# Shaping a nanobody against a bacterial polyketide cyclase/dehydrase

The site on this bacterial polyketide cyclase/dehydrase poses a problem of mixed chemistry. Hydrophobic side chains share a surface with aspartates and glutamates, so a binder has to cover the nonpolar groups while leaving the carboxylates in contact with water or a polar partner. Every structure and every effect on binding described here comes from computation, and none has been measured.

Target sequence: MTTSWSRSYCQEITASPEKVWAVLADVSTWKEWNAGVEAIEIEGAFASGVWFSMVLPDNEVFRSQLIDVSVPLHFVDATWIGETVVRVTHSIEPLPMDRCRVTFTANAEGPEAQDIGDGASADFPEVLVSLAMYVEKR

Starting nanobody (VHH): QVQLVETGGGLVQPGGSLKLSCAASGSKLSHYRSGWYRQAPGKQRELVATMTVTGRTDSEDSVKGRFTISRDNAKNTVYLQMNSLKPEDTAVYYCNARFVFSRKLQYWGQGTQVTVSS

The two are predicted to dock like this:
């Protein structure tokens, strides 16, 4: 039986959508605001179809694919954990006065989607706060 | 939600062996980094051994060569084989499981007492 699961978290950031996009699209910054990323390498430009590899703090390595990139509004990546895929949509909604709202939406589909989705998104609130702090201090 | 239940603790003489078990329900341990921790009276809980999602293991220097962590996916159980036990190994031993992509989504068992005494 295939199940599906979804959860969203958001954070307002006192910065323009373009400033936030510049940080998100530069994967070399991710280790500075995402404690779950020890290292990251992308296999090309930040564009649809391109793969990137993340090294987690326990030296586990995972590959993800950018499957939709819409500058400067959103991007989606996909990660396979066994037969289950987790897609994370990173959306930027402009707000007045050079602010924006950033939303990370995790969708999990496949066996054990709830447990895998819960685990994949559990840190997002803290990651989003750290992203805001990183962007805002620059 | 994952539940973890430890068994296998007890009283053993110095130099003896014990095998601890941690049975999981509610999710497959293969999605989790597994670990054994211990806490002696009056001390902070300390890491003893870990196993990554892919099965790589590591152990604390004070137990390296004596303790081995392993996992049986069919039984959804992680083990700690403890050999050459010493009185300083006396502690409550806890099983921990942390989801592979999360620094905060983790579960603990209630612990099992290991006492090494003549």
């Amino acid at each position: 039986m295939t199940t599906s699961w979804s959860r969203s978290y958001c954070q307002e950031i006192t910065a323009s959508p373009e400033k936030v996009w510049a940080v998100l699209a530069d994967v070399s910054t991710w280790k500075e605001w995402n404690a779950g990323v020890e290292a990251i390498e992308i296999e090309g430009a930040f564009a649809s179809g391109v793969w990137f590899s993340m090294v987690l703090p326990d030296n586990e390595v995972f590959r993800s694919q950018l499957i939709d990139v819409s500058v400067p509004l959103h991007f989606v990546d996909a990660t396979w954990i066994g037969e289950t895929v987790v897609r994370v949509t990173h959306s930027i909604e402009p707000l007045p006065m050079d602010r924006c709202r950033v939303t990370f939406t995790a969708n999990a589909e496949g066996p054990e989607a709830q447990d895998i989705g819960d685990g994949a998104s559990a840190d997002f609130p803290e990651v989003l706060v750290s992203l805001a702090m990183y962007v805002e201090k620059r | 939600q994952v539940q973890l239940v430890e068994t296998g603790g007890g009283l053993v003489q110095p130099g003896g062996s014990l095998k601890l078990s941690c049975a999981a329900s509610g999710s497959k341990l293969s999605h989790y980094r597994s670990g054994w921790y211990r806490q002696a009276p009056g001390k902070q809980r300390e890491l003893v051994a870990t196993m990554t999602v892919t099965g790589r293991t590591d152990s604390e220097d004070s137990v390296k060569g004596r303790f081995t962590i392993s996992r049986d996916n069919a039984k959804n159980t992680v083990y700690l084989q403890m050999n050459s036990l010493k009185p300083e190994d006396t502690a409550v031993y806890y099983c921990n499981a942390r989801f592979v992509f999360s620094r905060k989504l983790q579960y603990w068992g209630q612990g099992t007492q290991v006492t090494v005494s003549s």

Residues are numbered sequentially along each chain, without an antibody numbering scheme. Each trial modifies the running best and is compared with it, beginning with the starting nanobody.

## Trial 1: serine in place of Thr52

Serine in place of the binder's Thr52 is predicted to leave binding essentially unchanged. In CDR2, the threonine rests against the target's Glu60 and hydrogen bonds to it, and serine does both as well. The binder's His31 also picks up a packing contact with target Glu112. Serine keeps the hydroxyl and lacks only the methyl group, which apparently adds little here. Thr52 stays.

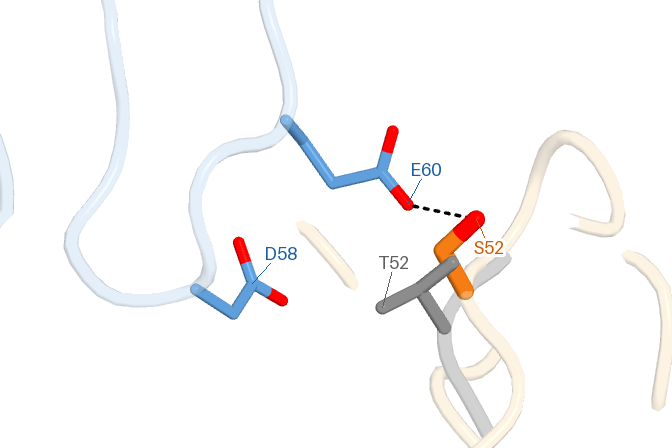
Serine in place of Thr52 near target Asp58 and Glu60, with the old side chain gray, the new one orange and the target's residues blue. Only one of the repeated predictions is pictured each time, with dashes for its possible hydrogen bonds; a bond that most other predictions lack is treated as absent in the text.

## Trial 2: tyrosine in place of Lys104

With tyrosine in place of Lys104 in CDR3, the prediction is diminished binding. The lysine forms a salt bridge with the target's Glu126 and a hydrogen bond to the backbone of Ala122. Tyrosine lies against Asp123 and Glu126 and hydrogen bonds to the latter, but gives up both the charge pairing and the backbone bond. The binder's Arg103 takes up a salt bridge with Glu126, which seems insufficient compensation. This acidic stretch of helix appears better served by lysine, which is retained.

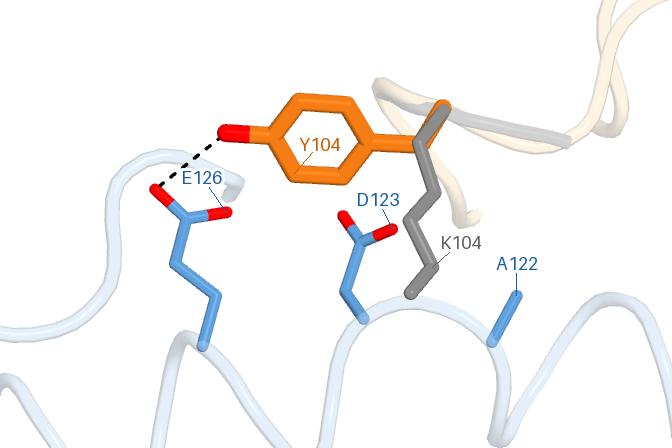
Tyrosine in place of Lys104, with target Ala122, Asp123 and Glu126.

## Trial 3: tyrosine in place of Gly26

Putting tyrosine in place of Gly26 has no appreciable effect on predicted binding. This CDR1 position only grazes the target's Asp115, whichever residue occupies it. The ring finds no new partner, suggesting that the position lies too far out for added bulk to matter. The running best keeps its glycine.

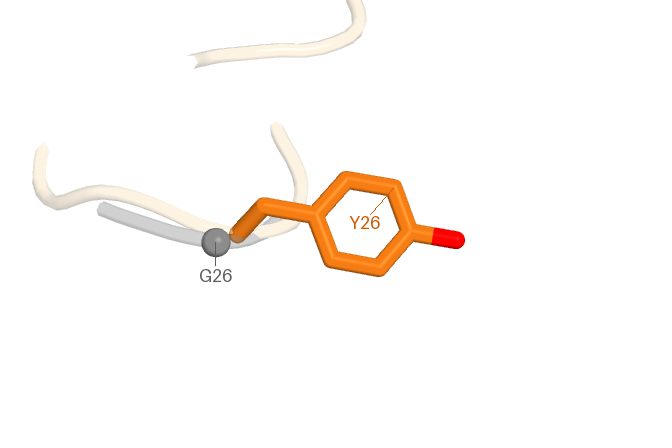
Tyrosine in place of Gly26, with no target residue close enough to be drawn.

## Trial 4: asparagine in place of Ser102

Asparagine in place of Ser102 is predicted to diminish binding sharply. The CDR3 serine hydrogen bonds to Asp123 on the target helix. The variant cannot be placed on the target with confidence, so its contacts are unknown. Asparagine can donate hydrogen bonds too, but its amide is larger and reaches farther than the serine hydroxyl. A tight fit against the helix could explain why polarity alone is not enough. Ser102 remains.

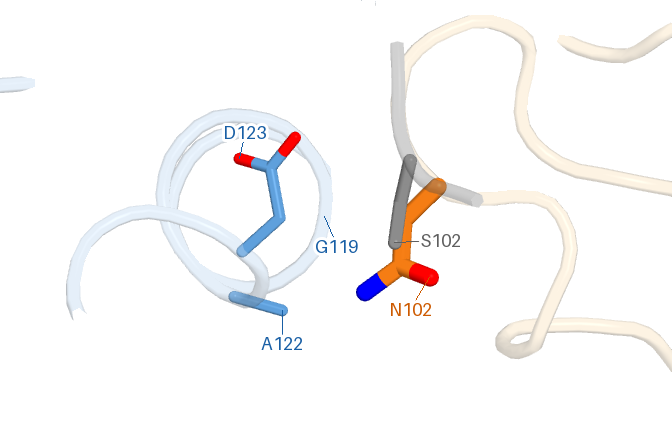
Asparagine in place of Ser102, with target Gly119, Ala122 and Asp123.

## Trial 5: valine in place of Phe101

Valine in place of Phe101 is expected to diminish binding greatly. From CDR3, the phenyl ring nestles against the target's Leu56, Phe62 and Ile81, a hydrophobic cluster. No reliable binding arrangement emerges for the variant. Valine is also nonpolar, but it is probably too short to span the cluster, which points to Phe101 as an anchor whose size matters. The substitution is discarded.

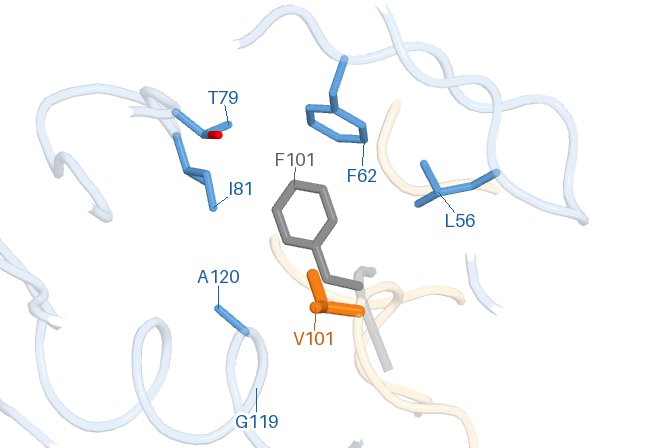
Valine in place of Phe101, laid onto the earlier design's pose, with target Leu56, Phe62, Thr79, Ile81, Gly119 and Ala120.

## Trial 6: tyrosine in place of Phe99

Tyrosine in place of Phe99 diminishes predicted binding. The CDR3 phenylalanine lies on the target helix at Ile116 and Gly119, where glycine's lack of a side chain lets a ring approach closely. Tyrosine keeps Gly119 but trades Ile116 for Asp115. Elsewhere, the binder's His31 gains contact with target Glu112, while its Thr52 loses the hydrogen bond to Glu60. The added hydroxyl may push the ring away from its hydrophobic partner without earning a hydrogen bond in return. Phe99 is kept.

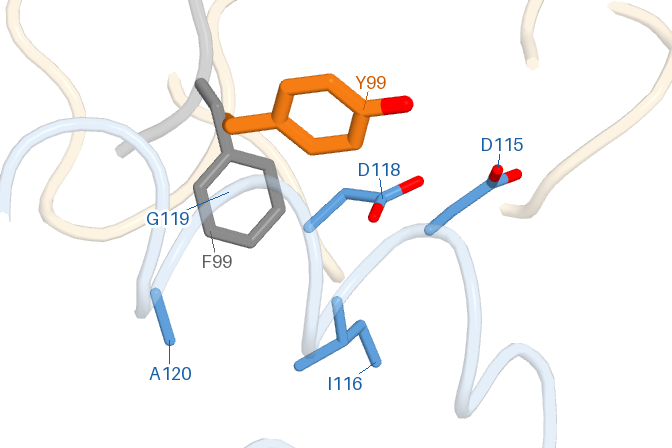
Tyrosine in place of Phe99, with target Asp115, Ile116, Asp118, Gly119 and Ala120.

## Trial 7: tyrosine in place of Arg103

The calculation has tyrosine in place of Arg103 diminishing binding. This CDR3 arginine leans on the target's Ala35 and hydrogen bonds to Asp123 through its own backbone. The variant's position on the target is uncertain. Since that bond needs no particular side chain, one possibility is that a broad, rigid ring fits poorly beside Ala35 and displaces the loop. The running best is unchanged.

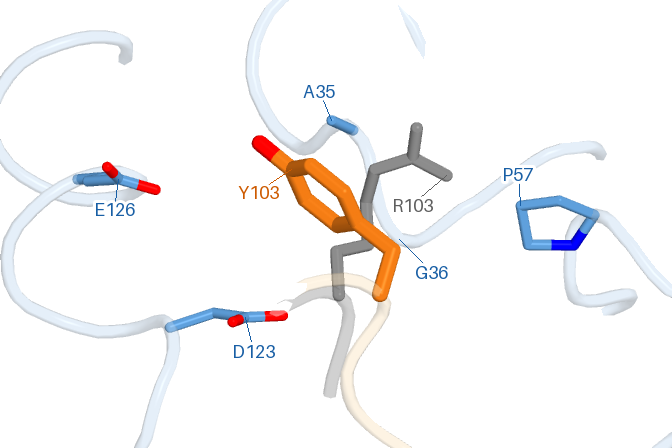
Tyrosine in place of Arg103, with target Ala35, Gly36, Pro57, Asp123 and Glu126.

## Trial 8: lysine in place of Val53

Lysine in place of Val53 is predicted to diminish binding by a wide margin. The CDR2 valine makes a backbone hydrogen bond with the target's Glu60, and the lysine variant yields no dependable pose. A positive charge might seem a natural match for the glutamate, but the target's Phe62 is also close. A long, charged side chain may suit that nonpolar neighbor poorly, or may unsettle the backbone bond. The lysine is dropped.

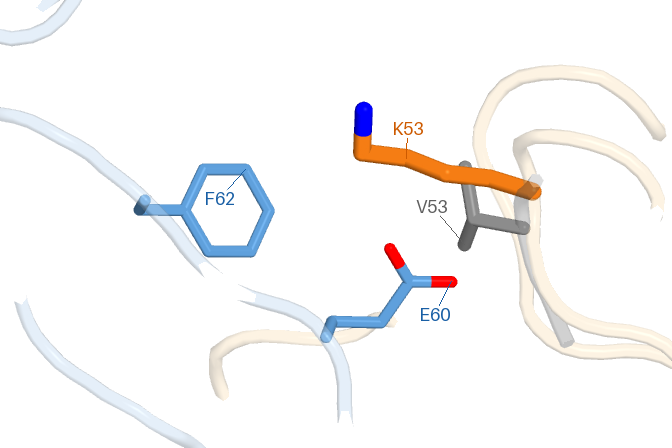
Lysine in place of Val53, with target Glu60 and Phe62.

## Trial 9: tryptophan in place of Val100

Modelled binding is diminished by tryptophan in place of Val100. The valine sits in CDR3 between Phe99 and Phe101 and touches the target's Phe62. With tryptophan, the complex is too uncertain to read contacts from. The indole offers more hydrophobic surface, but there is probably too little room for it here. Tryptophan is not carried forward.

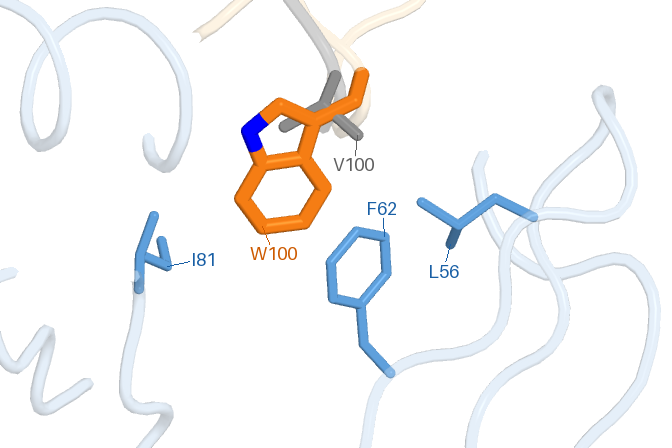
Tryptophan in place of Val100, with target Leu56, Phe62 and Ile81.

## Trial 10: alanine in place of Ser27, isoleucine in place of Arg56, glutamate in place of Phe101, aspartate in place of Ser102

Together, these substitutions are predicted to diminish binding severely, and no credible pose is found. Alanine removes the hydroxyl with which the binder's Ser27, in CDR1, bonds to target Asp115. Isoleucine removes the CDR2 arginine's hydrogen bonds to the backbone of target Asp58 and Asn59. In CDR3, glutamate puts a charge where the ring met the hydrophobic cluster, and aspartate puts a carboxylate where serine bonded to target Asp123. Charge burial and repulsion are both plausible, but no single substitution can be blamed. All are set aside.

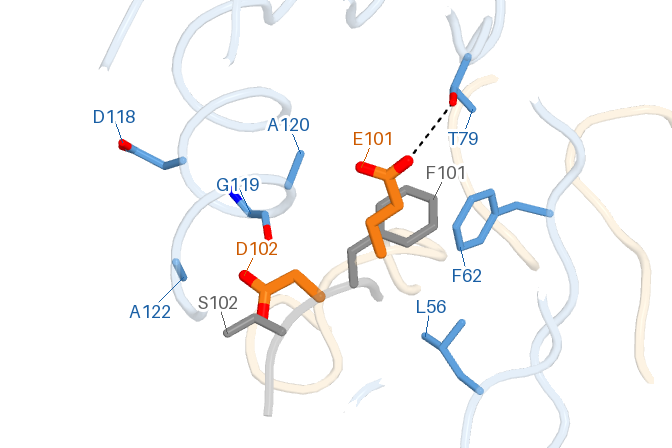
Glutamate in place of Phe101 and aspartate in place of Ser102, with target Leu56, Phe62, Thr79, Asp118, Gly119, Ala120 and Ala122.

## Trial 11: isoleucine in place of His31, methionine in place of Ser34, isoleucine in place of Val53, leucine in place of Arg103

This combination is predicted to boost binding. In CDR1, Ile31 keeps the histidine's contact with target Ile116 while giving up its hydrogen bond to Glu112, and position 34 has no lasting target contact as either serine or methionine. In CDR2, Ile53 meets target Phe62, although the valine's backbone bond to Glu60 is not seen in this model. In CDR3, Leu103 preserves the contact with target Ala35 and the backbone bond to Asp123, and also reaches Pro57. The binder's Arg33 gains a salt bridge with target Asp58.

Aliphatic side chains may simply match these nonpolar neighbors better, though the credit cannot be divided among them. Leucine's presence does suggest that position 103 can do without a charge. The whole set enters the running best.

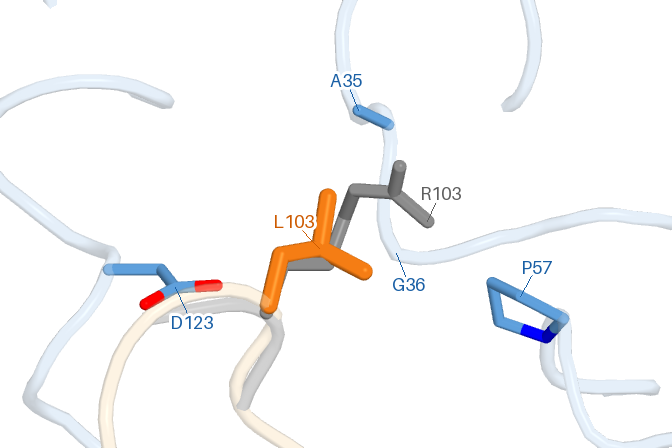
Leucine in place of Arg103, with target Ala35, Gly36, Pro57 and Asp123.

## Trial 12: proline in place of Val100

Proline in place of Val100 boosts predicted binding. In the running best, the valine touches the target's Glu60 and Phe62. Proline keeps only Phe62, while the binder's Ile31 gains contact with target Glu112. These shifts do not clearly explain the result. Proline restricts backbone motion and may hold CDR3 in a shape that presents the flanking phenylalanines well. Unlike tryptophan, it is also compact. Pro100 is carried forward.

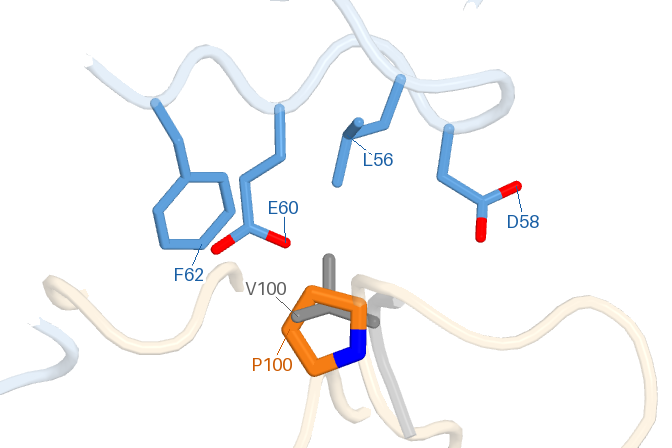
Proline in place of Val100, with target Leu56, Asp58, Glu60 and Phe62.

## Trial 13: valine in place of Leu105

A boost in binding is predicted for valine in place of Leu105. The CDR3 leucine rests on the target's Ala122, whereas the shorter valine merely brushes Gly119 and Ala122. The binder's Lys104 also stops packing against Ala122. Contact is lost, so the contacts do not account for the gain, although a smaller side chain might let the loop settle with less strain. Val105 joins the running best.

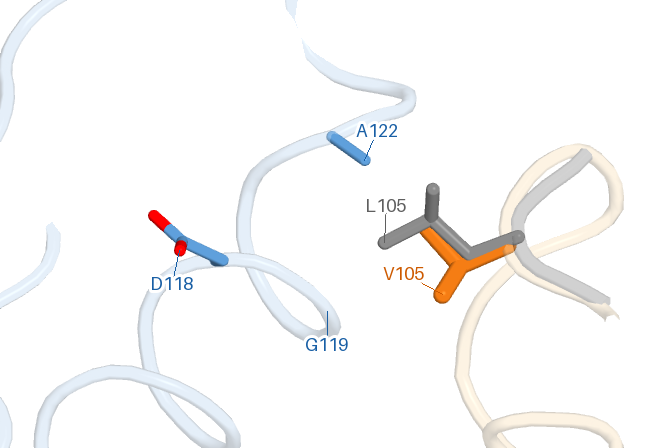
Valine in place of Leu105, with target Asp118, Gly119 and Ala122.

## Trial 14: phenylalanine in place of Ser27

Phenylalanine in place of Ser27 is computed to diminish binding. The CDR1 serine hydrogen bonds to the target's Asp115, which the ring only skims, and the binder's Ile31 loses its contact with target Glu112. A carboxylate presumably gains more from a small hydrogen bond donor than from a bulky hydrocarbon. Ser27 stays.

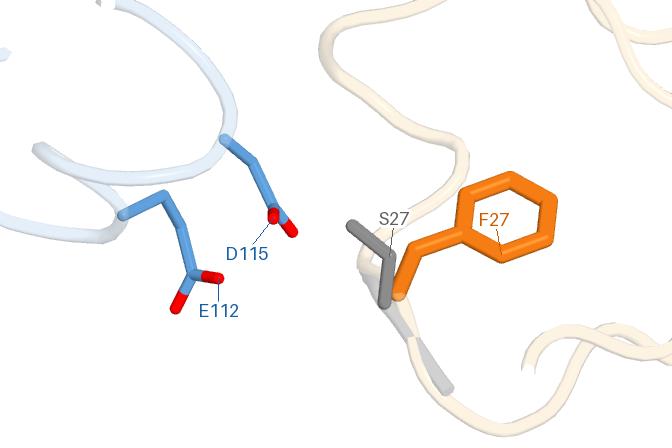
Phenylalanine in place of Ser27, with target Glu112 and Asp115.

## Trial 15: threonine in place of Lys28, glutamine in place of Arg33, tyrosine in place of Arg98, isoleucine in place of Phe99

These substitutions are jointly predicted to diminish binding steeply, leaving no trustworthy model of the complex. In CDR1 of the running best, Lys28 lies against target Glu112, and Arg33 forms salt bridges with Asp58 and Glu60. In CDR3, Arg98 has no consistent target contact, while Phe99 covers target Ile116, Gly119 and Ala120. Stripping positive charge from a binder facing an acidic surface could be costly, as could exchanging a flat ring for a branched chain, but the effects cannot be separated. None is kept.

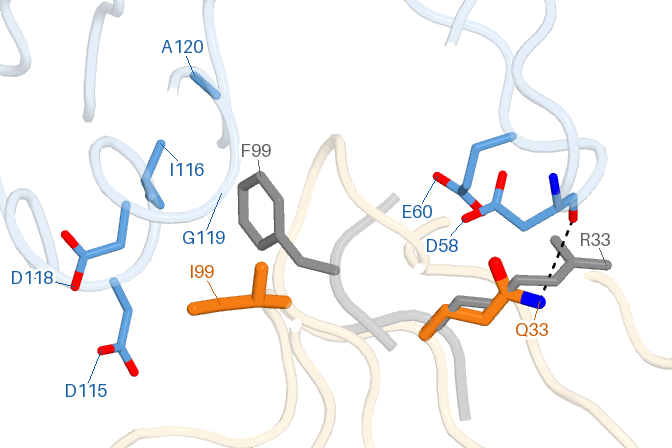
Isoleucine in place of Phe99 and glutamine in place of Arg33, with target Asp58, Glu60, Asp115, Ile116, Asp118, Gly119 and Ala120.

## The final design

The overall best is the design from trial 13, which differs from the start by Ile31, Met34, Ile53, Pro100, Leu103 and Val105. These substitutions together are predicted to boost binding greatly over the starting nanobody, although the modelled interface carries only moderate confidence.

Final sequence: QVQLVETGGGLVQPGGSLKLSCAASGSKLSIYRMGWYRQAPGKQRELVATMTITGRTDSEDSVKGRFTISRDNAKNTVYLQMNSLKPEDTAVYYCNARFPFSLKVQYWGQGTQVTVSS

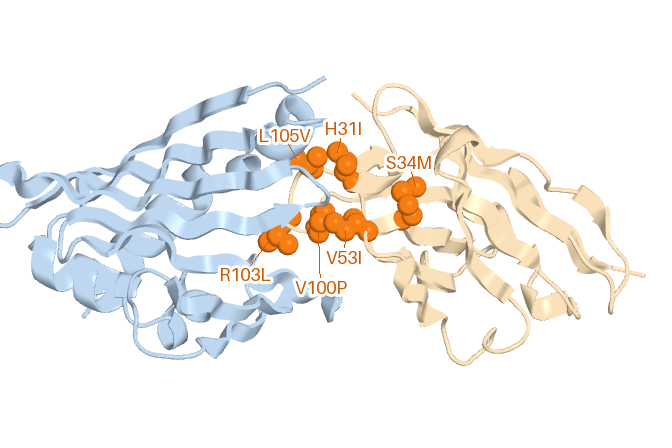
The whole final complex, with the target pale blue, the binder pale orange and the side chains that differ from the start shown as orange spheres.

## What this target wants from a binder

The predictions favor a hydrophobic center built on CDR3. Phe101 spans the target's Leu56, Phe62 and Ile81, Phe99 lies along the helix at Ile116, Gly119 and Ala120, and a compact Pro100 sits between them against Phe62. The shorter valine is preferred to leucine at binder position 105. Aliphatic side chains, favored as a group, surround this center: Ile31 at target Ile116, Ile53 at Phe62 and Leu103 at Ala35.

For the target's carboxylates, the models favor small hydroxyls and well-placed positive charges. The binder's Ser27 bonds to Asp115, Ser102 bonds to Asp123, and Lys104 pairs with Glu126. Arg33 pairs with Asp58 and Glu60, though its contribution is never tested alone. The backbones of Ile53 and Leu103 also bond to Glu60 and Asp123, respectively, in the final model.

The predictions argue against shrinking the binder's Phe101, adding a hydroxyl to Phe99, enlarging Ser102 or placing lysine at position 53. They also disfavor the aromatic rings tried at positions 27, 100, 103 and 104, where a small donor, a compact nonpolar group, an aliphatic chain and a positive charge, respectively, appear to fit better.